Designing a minibinder against RimM

The target is ribosome maturation factor RimM from Pseudomonadota.

Target sequence: MTSPHILMGVVASAHGVQGQVKIKIFATSPTSFMTHKKFSDKSGKQLFLFKNFSVFKENIIIGTLEEVTTRNQAENLKGTELYISRDQLPSIKDEEYYYEDLIGLEVRDNSGEQIGVVKAVYNFGSGDLIEIKLSDSRETVVLPFTREAIPTVSISDGYLIINQIVLNQFRTTKRDEKSL

Starting binder: QEDDDLGPFSYRAMIYFLAQLFEIFQETGDLEEIRRESREFFRQIKNKRDRRRFLLLFRKLFRYMERQQQ

Predicted starting complex, target first:
């Protein structure tokens, strides 16, 4: 029913005194971002409608939001994440449908024991990372979605198998916890 | 005071940037480009906790990339 939403950028700061905002984009070019005028929060419920954009630097865009006319209003938007729905993407491959089907799959080790669930897939172009919520941890782990890391995927059976050697390379260690 | 103008980074924003680096790696295999791009992104992060979080995530991904080229 609900399409996943793709994170495209974040409001970094106010710009000027008339309510414009600086947006840090997560695309390789401003042009791909600037073709969209309608953004939302992650759920799609809160909408952010832009009147126009201009390029500020190679990965920063200035945007003018509808109904945002003062610097104070723009400052309140700092940190706002800007998503688009999947329906707004210029093309959808069969493998993108596959990625949507990955969310919620059981994550199993080589013995078949469930050790987590798929929380998210982060793709931008051809770069794919998968986020897994581990059963024995409060935090998630993010790792490359590759055949080495995830040798088996069965949408129909509702699980994937993760290579524990690769998984362990991406888990938080005691050394990492001390550095945080 | 806001001449750097870049606000806080969300966890998801960091992960999408890392996915972008992984795409560049798959396309070019150029680890020096990956390192340079990560340094530019890192400089934009003001909060010390966010900086540490980014470094941990990046180091693990970079180590994976290095191993793929061996």
């Amino acid at each position: 029913m609900t399409s996943p939403h793709i994170l495209m950028g974040v409001v970094a700061s106010a710009h000027g005194v008339q309510g414009q905002v600086k947006i840090k984009i997560f695309a390789t070019s401003p042009t791909s971002f600037m073709t969209h005028k309608k953004f939302s929060d992650k759920s799609g419920k809160q909408l952010f409608l832009f009147k126009n954009f201009s390029v500020f630097k190679e990965n920063i865009i200035i945007g003018t939001l509808e109904e945002v006319t003062t610097r104070n209003q723009a400052e309140n938007l700092k940190g706002t994440e800007l998503y688009i729905s999947r329906d707004q993407l210029p093309s959808i491959k069969d493998e993108e449908y596959y990625y949507e089907d990955l969310i919620g799959l059981e994550v199993r080790d080589n013995s078949g024991e469930q050790i987590g669930v798929v929380k998210a897939v982060y793709n931008f172009g051809s770069g794919d990372l998968i986020e897994i919520k581990l059963s024995d941890s409060r935090e998630t782990v993010v790792l490359p979605f590759t055949r080495e890391a995830i040798p088996t995927v069965s949408i129909s059976d509702g699980y994937l198998i993760i290579n524990q050697i690769v998984l362990n390379q991406f888990r938080t260690t005691k050394r990492d916890e001390k550095s945080l | 005071q806001e001449d750097d103008d870049l606000g806080p980074f969300s966890y998801r924003a960091m992960i999408y940037f890392l996915a972008q680096l992984f795409e560049i790696f798959q396309e070019t295999g150029d680890l020096e480009e990956i390192r340079r791009e990560s340094r530019e992104f890192f400089r934009q992060i003001k909060n010390k906790r966010d900086r540490r979080r980014f470094l941990l995530l990046f180091r693990k991904l970079f180590r994976y990339m290095e191993r793929q080229q061996q």

All structures and binding effects described here came from computational prediction, not laboratory measurement.

Step 1. The starting binder, our first parent, received Tyr16 to Ile and Glu23 to Leu in helix 1, and Leu61 to Tyr in helix 3. Tyr16 had packed against target Leu7 and Tyr122, Glu23 had grazed target residues 124–127, and Leu61 had contacted target Pro144. The predicted effect was strongly unfavorable. No reliable binding pose emerged, leaving the cause unresolved.

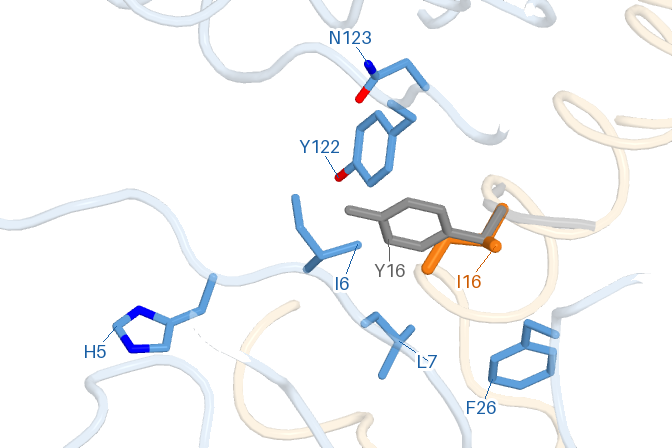
Tyr16 to Ile overlaid on the parent's pose, with the old side chain gray, the new one orange, and target residues including Leu7 and Tyr122 blue. Throughout, dashed lines are the polar contacts of just the one model drawn; a bond that most other predictions lack is treated as absent in the text.

Step 2. Helix 1 received Gln20 to Met and Gln26 to Ala. Gln20 had packed on target Phe124 and hydrogen-bonded to the target's Phe26 backbone; Gln26 had brushed target Ser126 and Gly127. The pair was expected to weaken binding. The pose shifted, and Met20 kept the packing but lacked the hydrogen bond, a possible cost.

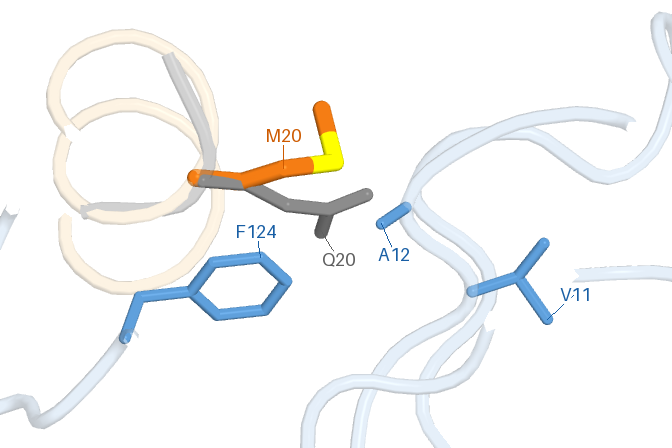
Gln20 to Met near target Phe124, with the parent overlaid on the new pose.

Step 3. Tyr11 to Trp in helix 1 accompanied Tyr64 to Leu in helix 3. Tyr11 had hydrogen-bonded to target Glu131. Tyr64 had covered target Pro144, Val166 and Phe170 and hydrogen-bonded to Thr146 and Glu148. With both applied, predicted binding was greatly reduced. The binder could not be placed reliably; perhaps Trp11 was too bulky, or Leu64 covered too little hydrophobic surface.

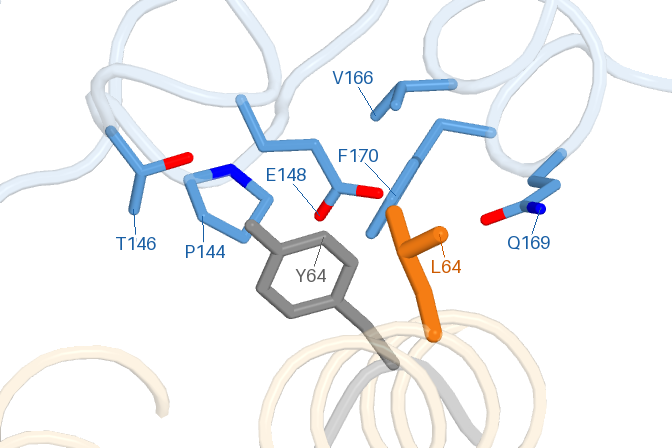
Tyr64 to Leu on the parent's pose, near target Pro144, Val166 and Phe170.

Step 4. The mutations were Ile15 to Tyr and Phe22 to Asn in helix 1, plus Tyr64 to His. Ile15 had rested on target Tyr122, Leu129 and Val142, Phe22 on target Gly127, Pro144 and Thr146, and Tyr64 on the Pro144–Phe170 patch. The variant was modelled as far looser than the parent. It had no dependable pose, plausibly because three hydrophobic contacts became more polar at once.

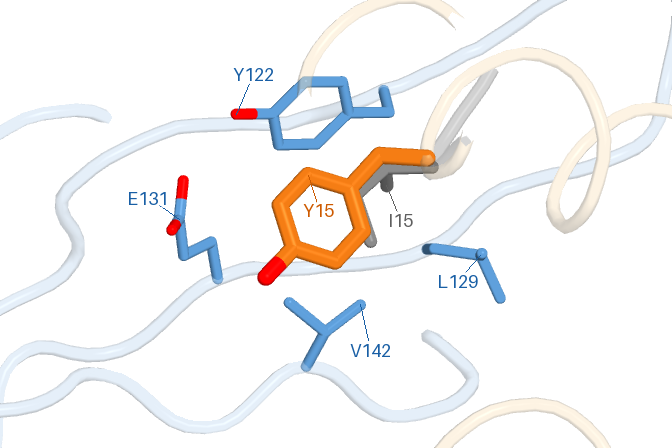
Ile15 to Tyr on the parent's pose, near target Tyr122, Leu129 and Val142.

Step 5. Gln20 to Ile was paired with Leu61 to Arg, replacing residues that met target Phe26 and Phe124, and target Pro144, respectively. The computed effect was strongly unfavorable. Again no pose was trustworthy. Position 61 may have lacked room for a larger polar residue, as in step 1, though neither step isolated it.

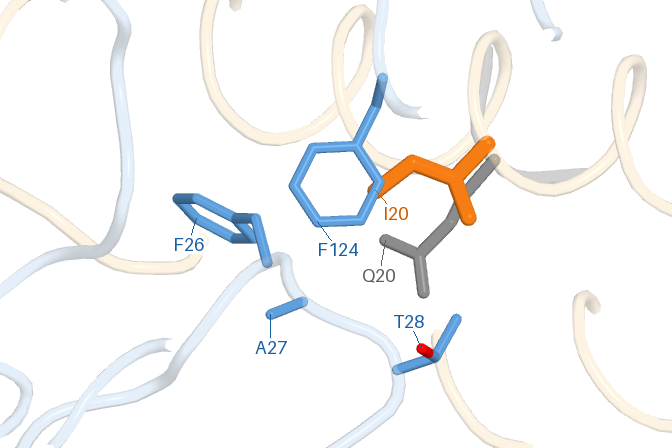
Gln20 to Ile on the parent's pose, near target Phe26 and Phe124.

Step 6. Glu2 to Asp altered a loop residue without stable target contacts, and Ala19 to Val a helix 1 residue lying on target Leu129. The prediction was that they weakened binding. Val19 additionally reached target Asn123, Phe124 and Gly127, while binder Arg12 left target Tyr122. A branched side chain may have crowded this close approach.

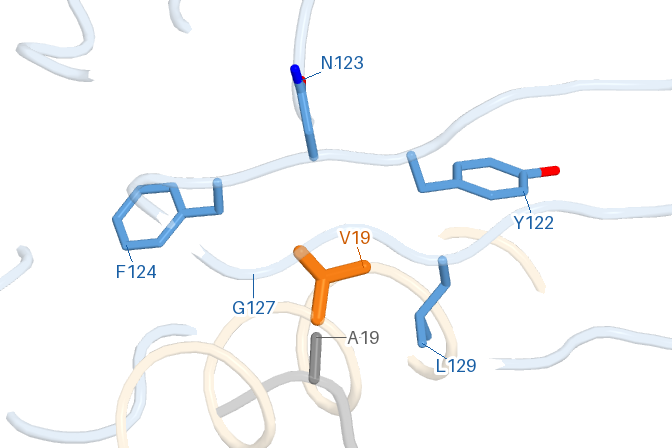
Ala19 to Val among target Asn123, Phe124, Gly127 and Leu129.

Step 7. Glu2 to Asp, away from the interface, returned with Phe22 to Met, at the contact with target Gly127, Pro144 and Thr146. With these applied, predicted binding was roughly maintained, and the parent stayed. Met22 still met Gly127 and Pro144, suggesting that an aromatic ring was unnecessary. Asp2's apparent harmlessness also pointed to Val19 as the liability in step 6.

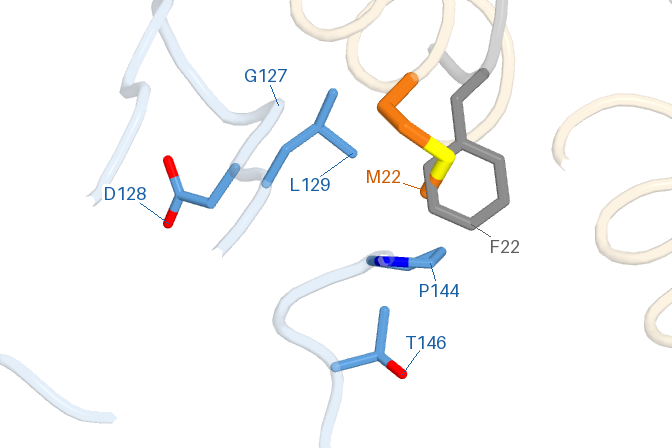
Phe22 to Met near target Gly127, Pro144 and Thr146.

Step 8. Glu33 to Arg in helix 2 accompanied Leu57 to Arg in helix 3; neither old residue had consistently touched the target. The variant was predicted to bind more tightly and became the parent. Arg57 formed a salt bridge with target Glu139 and hydrogen-bonded to Thr140's backbone and side chain. Binder Arg53 also engaged Glu139, and Leu61 reached target Phe170, although Tyr64 lost its bond to target Thr146 and Arg67 its bridge to target Glu148. Pairing with Glu139 probably helped; Arg33 made no steady contact, but was not tested separately.

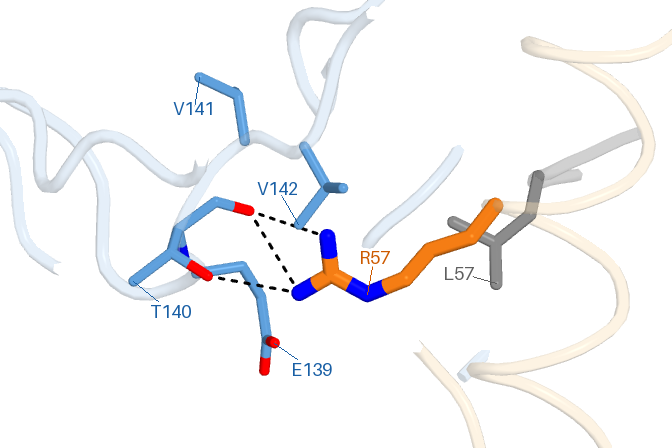
Leu57 to Arg beside target Glu139 and Thr140.

Step 9. Arg36 to Ile in helix 2 joined Arg53 to Lys and Gln68 to Leu in helix 3. Arg36 had lacked stable contacts, Arg53 had bridged to target Glu139, and Gln68 had skimmed target Glu148. The modelled effect was unfavorable. Lys53 only grazed target Leu180, so keeping the charge did not keep the bridge. That loss and several lost helix 1 contacts may have outweighed the restored Tyr64 and Arg67 bonds.

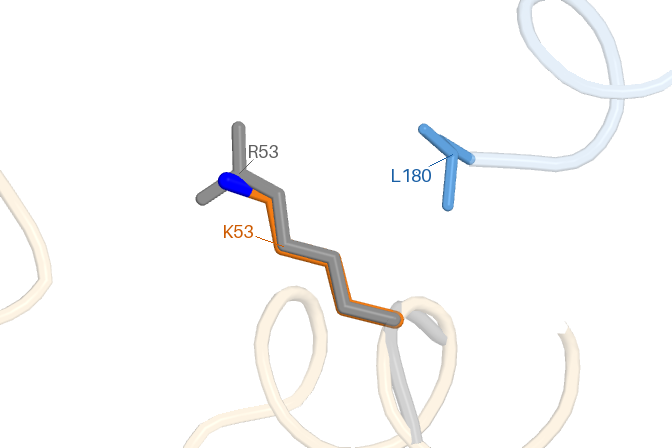
Arg53 to Lys near target Leu180, with the parent overlaid on the new pose.

Step 10. Leu18 to Trp in helix 1 came with Glu37 to Asp in helix 2. Leu18 had just reached target Leu129, and Glu37 had held no steady contact. The pair was expected to weaken binding. Trp18 added no packing, Asp37 brushed target Thr28, and gains and losses elsewhere gave no clear explanation.

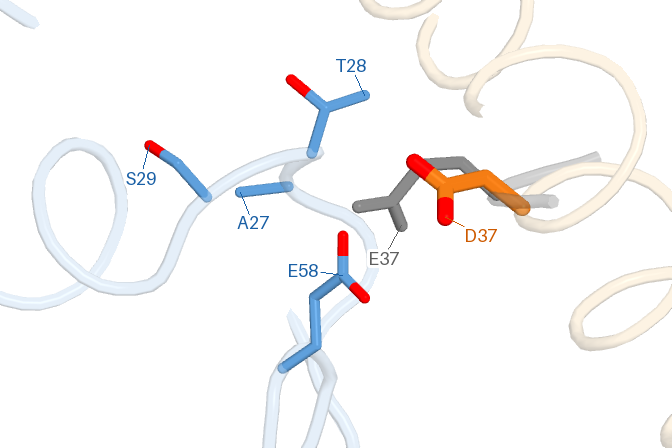
Glu37 to Asp near target Thr28.

Step 11. The mutations were Phe9 to Tyr and Gln20 to Arg. In this parent, loop residue Phe9 had no stable contact, and Gln20 only packed on target Phe124. With both applied, computed binding was about unchanged, and neither was kept. Arg20 also lay against Phe124, presumably using its aliphatic stem much as glutamine had.

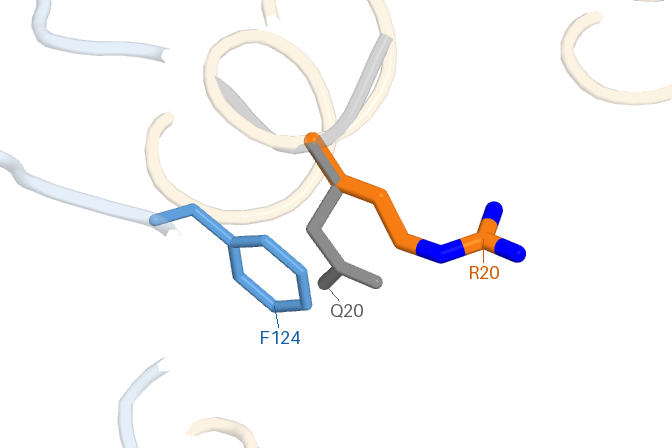
Gln20 to Arg beside target Phe124, with the parent overlaid on the new pose.

Step 12. Tyr11 to His was combined with Tyr64 to Trp. Tyr11 had hydrogen-bonded to target Glu131 and Thr140; Tyr64 had packed on target Pro144 and Phe170 and bonded to Glu148. The variant was modelled as tighter and became the parent. In a shifted pose, His11 kept the Glu131 bond, and Trp64 kept the packing without bonding to Glu148. The broader indole may have covered that patch better, consistent with the Leu and His variants, though His11 could have contributed.

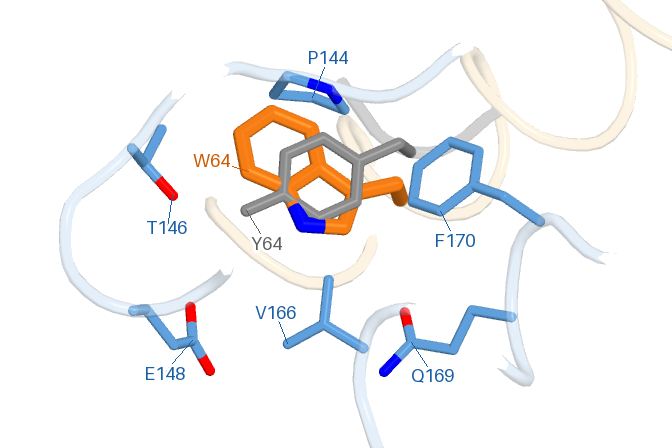
Tyr64 to Trp against target Pro144 and Phe170.

Step 13. Helix 1 received Tyr16 to Gln, Phe22 to Leu and Glu23 to Asp. Tyr16 had by then settled on target Phe124, Phe22 on target residues 127–129 and Pro144, and Glu23 on target Phe124 and Gly125. The predicted effect was favorable, and all three were carried forward. Gln16 and Asp23 hydrogen-bonded to the backbones of target Asn123 and Ser126, respectively, while Leu22 retained most of the packing. Satisfying exposed backbone groups plausibly helped, but no mutation was isolated.

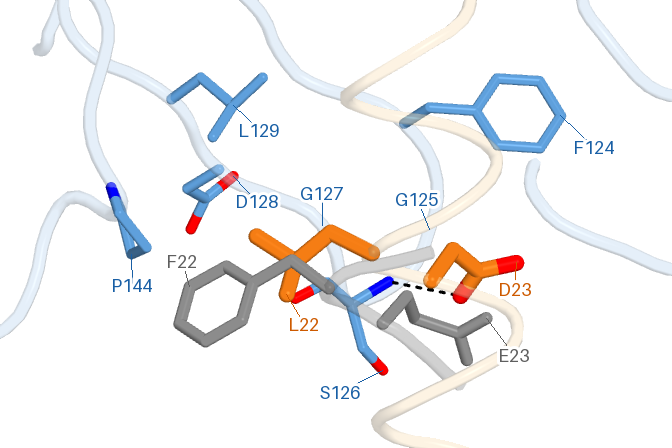
Phe22 to Leu and Glu23 to Asp along target Phe124–Leu129 and Pro144.

Step 14. The mutations were Gln16 to Leu, Leu18 to Asn and Arg53 to Pro. Gln16 had bonded to target Asn123, Leu18 had grazed target Leu129, and Arg53 had engaged target Glu139 and Leu180. The prediction was that they weakened binding. Leu16 could not form the hydrogen bond, Asn18 remained marginal, and both salt bridges to Glu139 vanished. Proline may also have distorted helix 3.

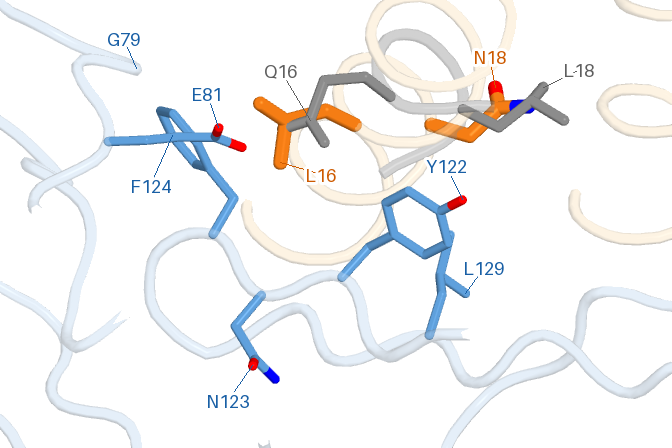
Gln16 to Leu and Leu18 to Asn near target Tyr122, Asn123 and Leu129.

Step 15. Ala19 to Phe and Leu22 to His accompanied Leu56 to Phe in helix 3. Ala19 had touched target Tyr122 and Leu129, Leu22 target Gly127, Leu129 and Pro144, and Leu56 target Asp176 and Leu180. With these applied, predicted binding was greatly reduced. The pose shifted: Phe19 reached target Val142, Pro144 and Phe170, Phe56 added target Ser179, His22 lost contact, and Gln16 lost its backbone bond. Bulk at 19 probably displaced helix 1, and polarity at 22 may have compounded this.

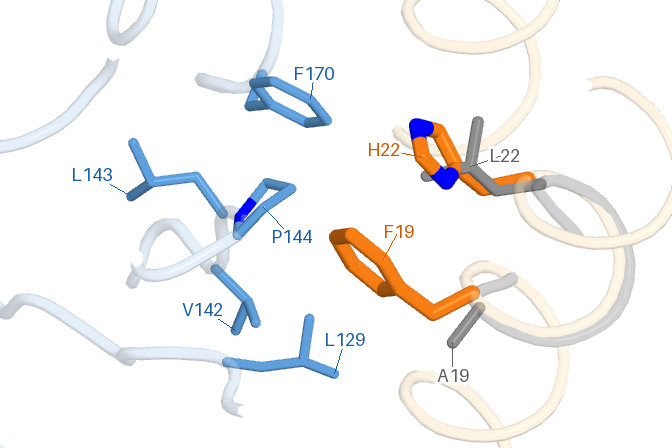
Ala19 to Phe and Leu22 to His near target Leu129, Val142 and Pro144, with the parent overlaid on the new pose.

The best design came from step 13 and retained the mutations of steps 8 and 12. It was predicted to bind far better than the starting binder, with a confidently modelled interface.

Final binder: QEDDDLGPFSHRAMIQFLAQLLDIFQETGDLERIRRESREFFRQIKNKRDRRRFLLRFRKLFRWMERQQQ

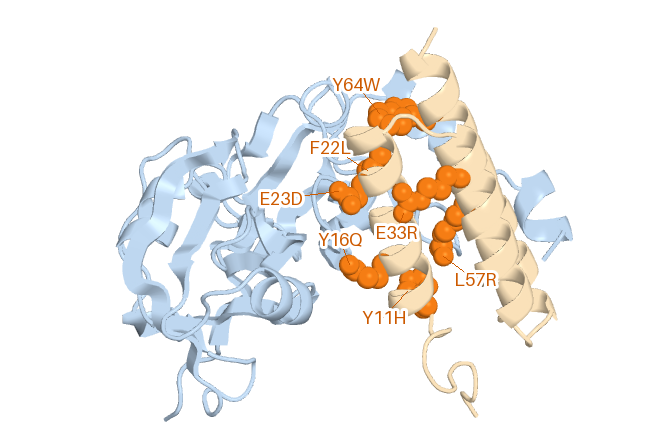
The final complex, with the target pale blue, the binder pale orange and mutated side chains as orange spheres.

Overall, the predictions favored a hydrophobic center on binder helices 1 and 3. Ile15 and a small Ala19 fitted the target strands bearing Tyr122, Leu129 and Val142; nonpolar Leu22 met target Leu129 and Pro144; Leu61 and a large aromatic at 64 covered target Pro144 and Phe170. Around this center they favored polar partners: His11 for target Glu131, Gln16 and Asp23 for the target backbone at Asn123 and Ser126, and arginines at 53 and 57 for target Glu139. Although mostly tested in combination, the changes to avoid appeared to be bulk at 19, polar residues at 22, larger polar residues at 15 or 61, smaller residues at 64, and replacement of Arg53.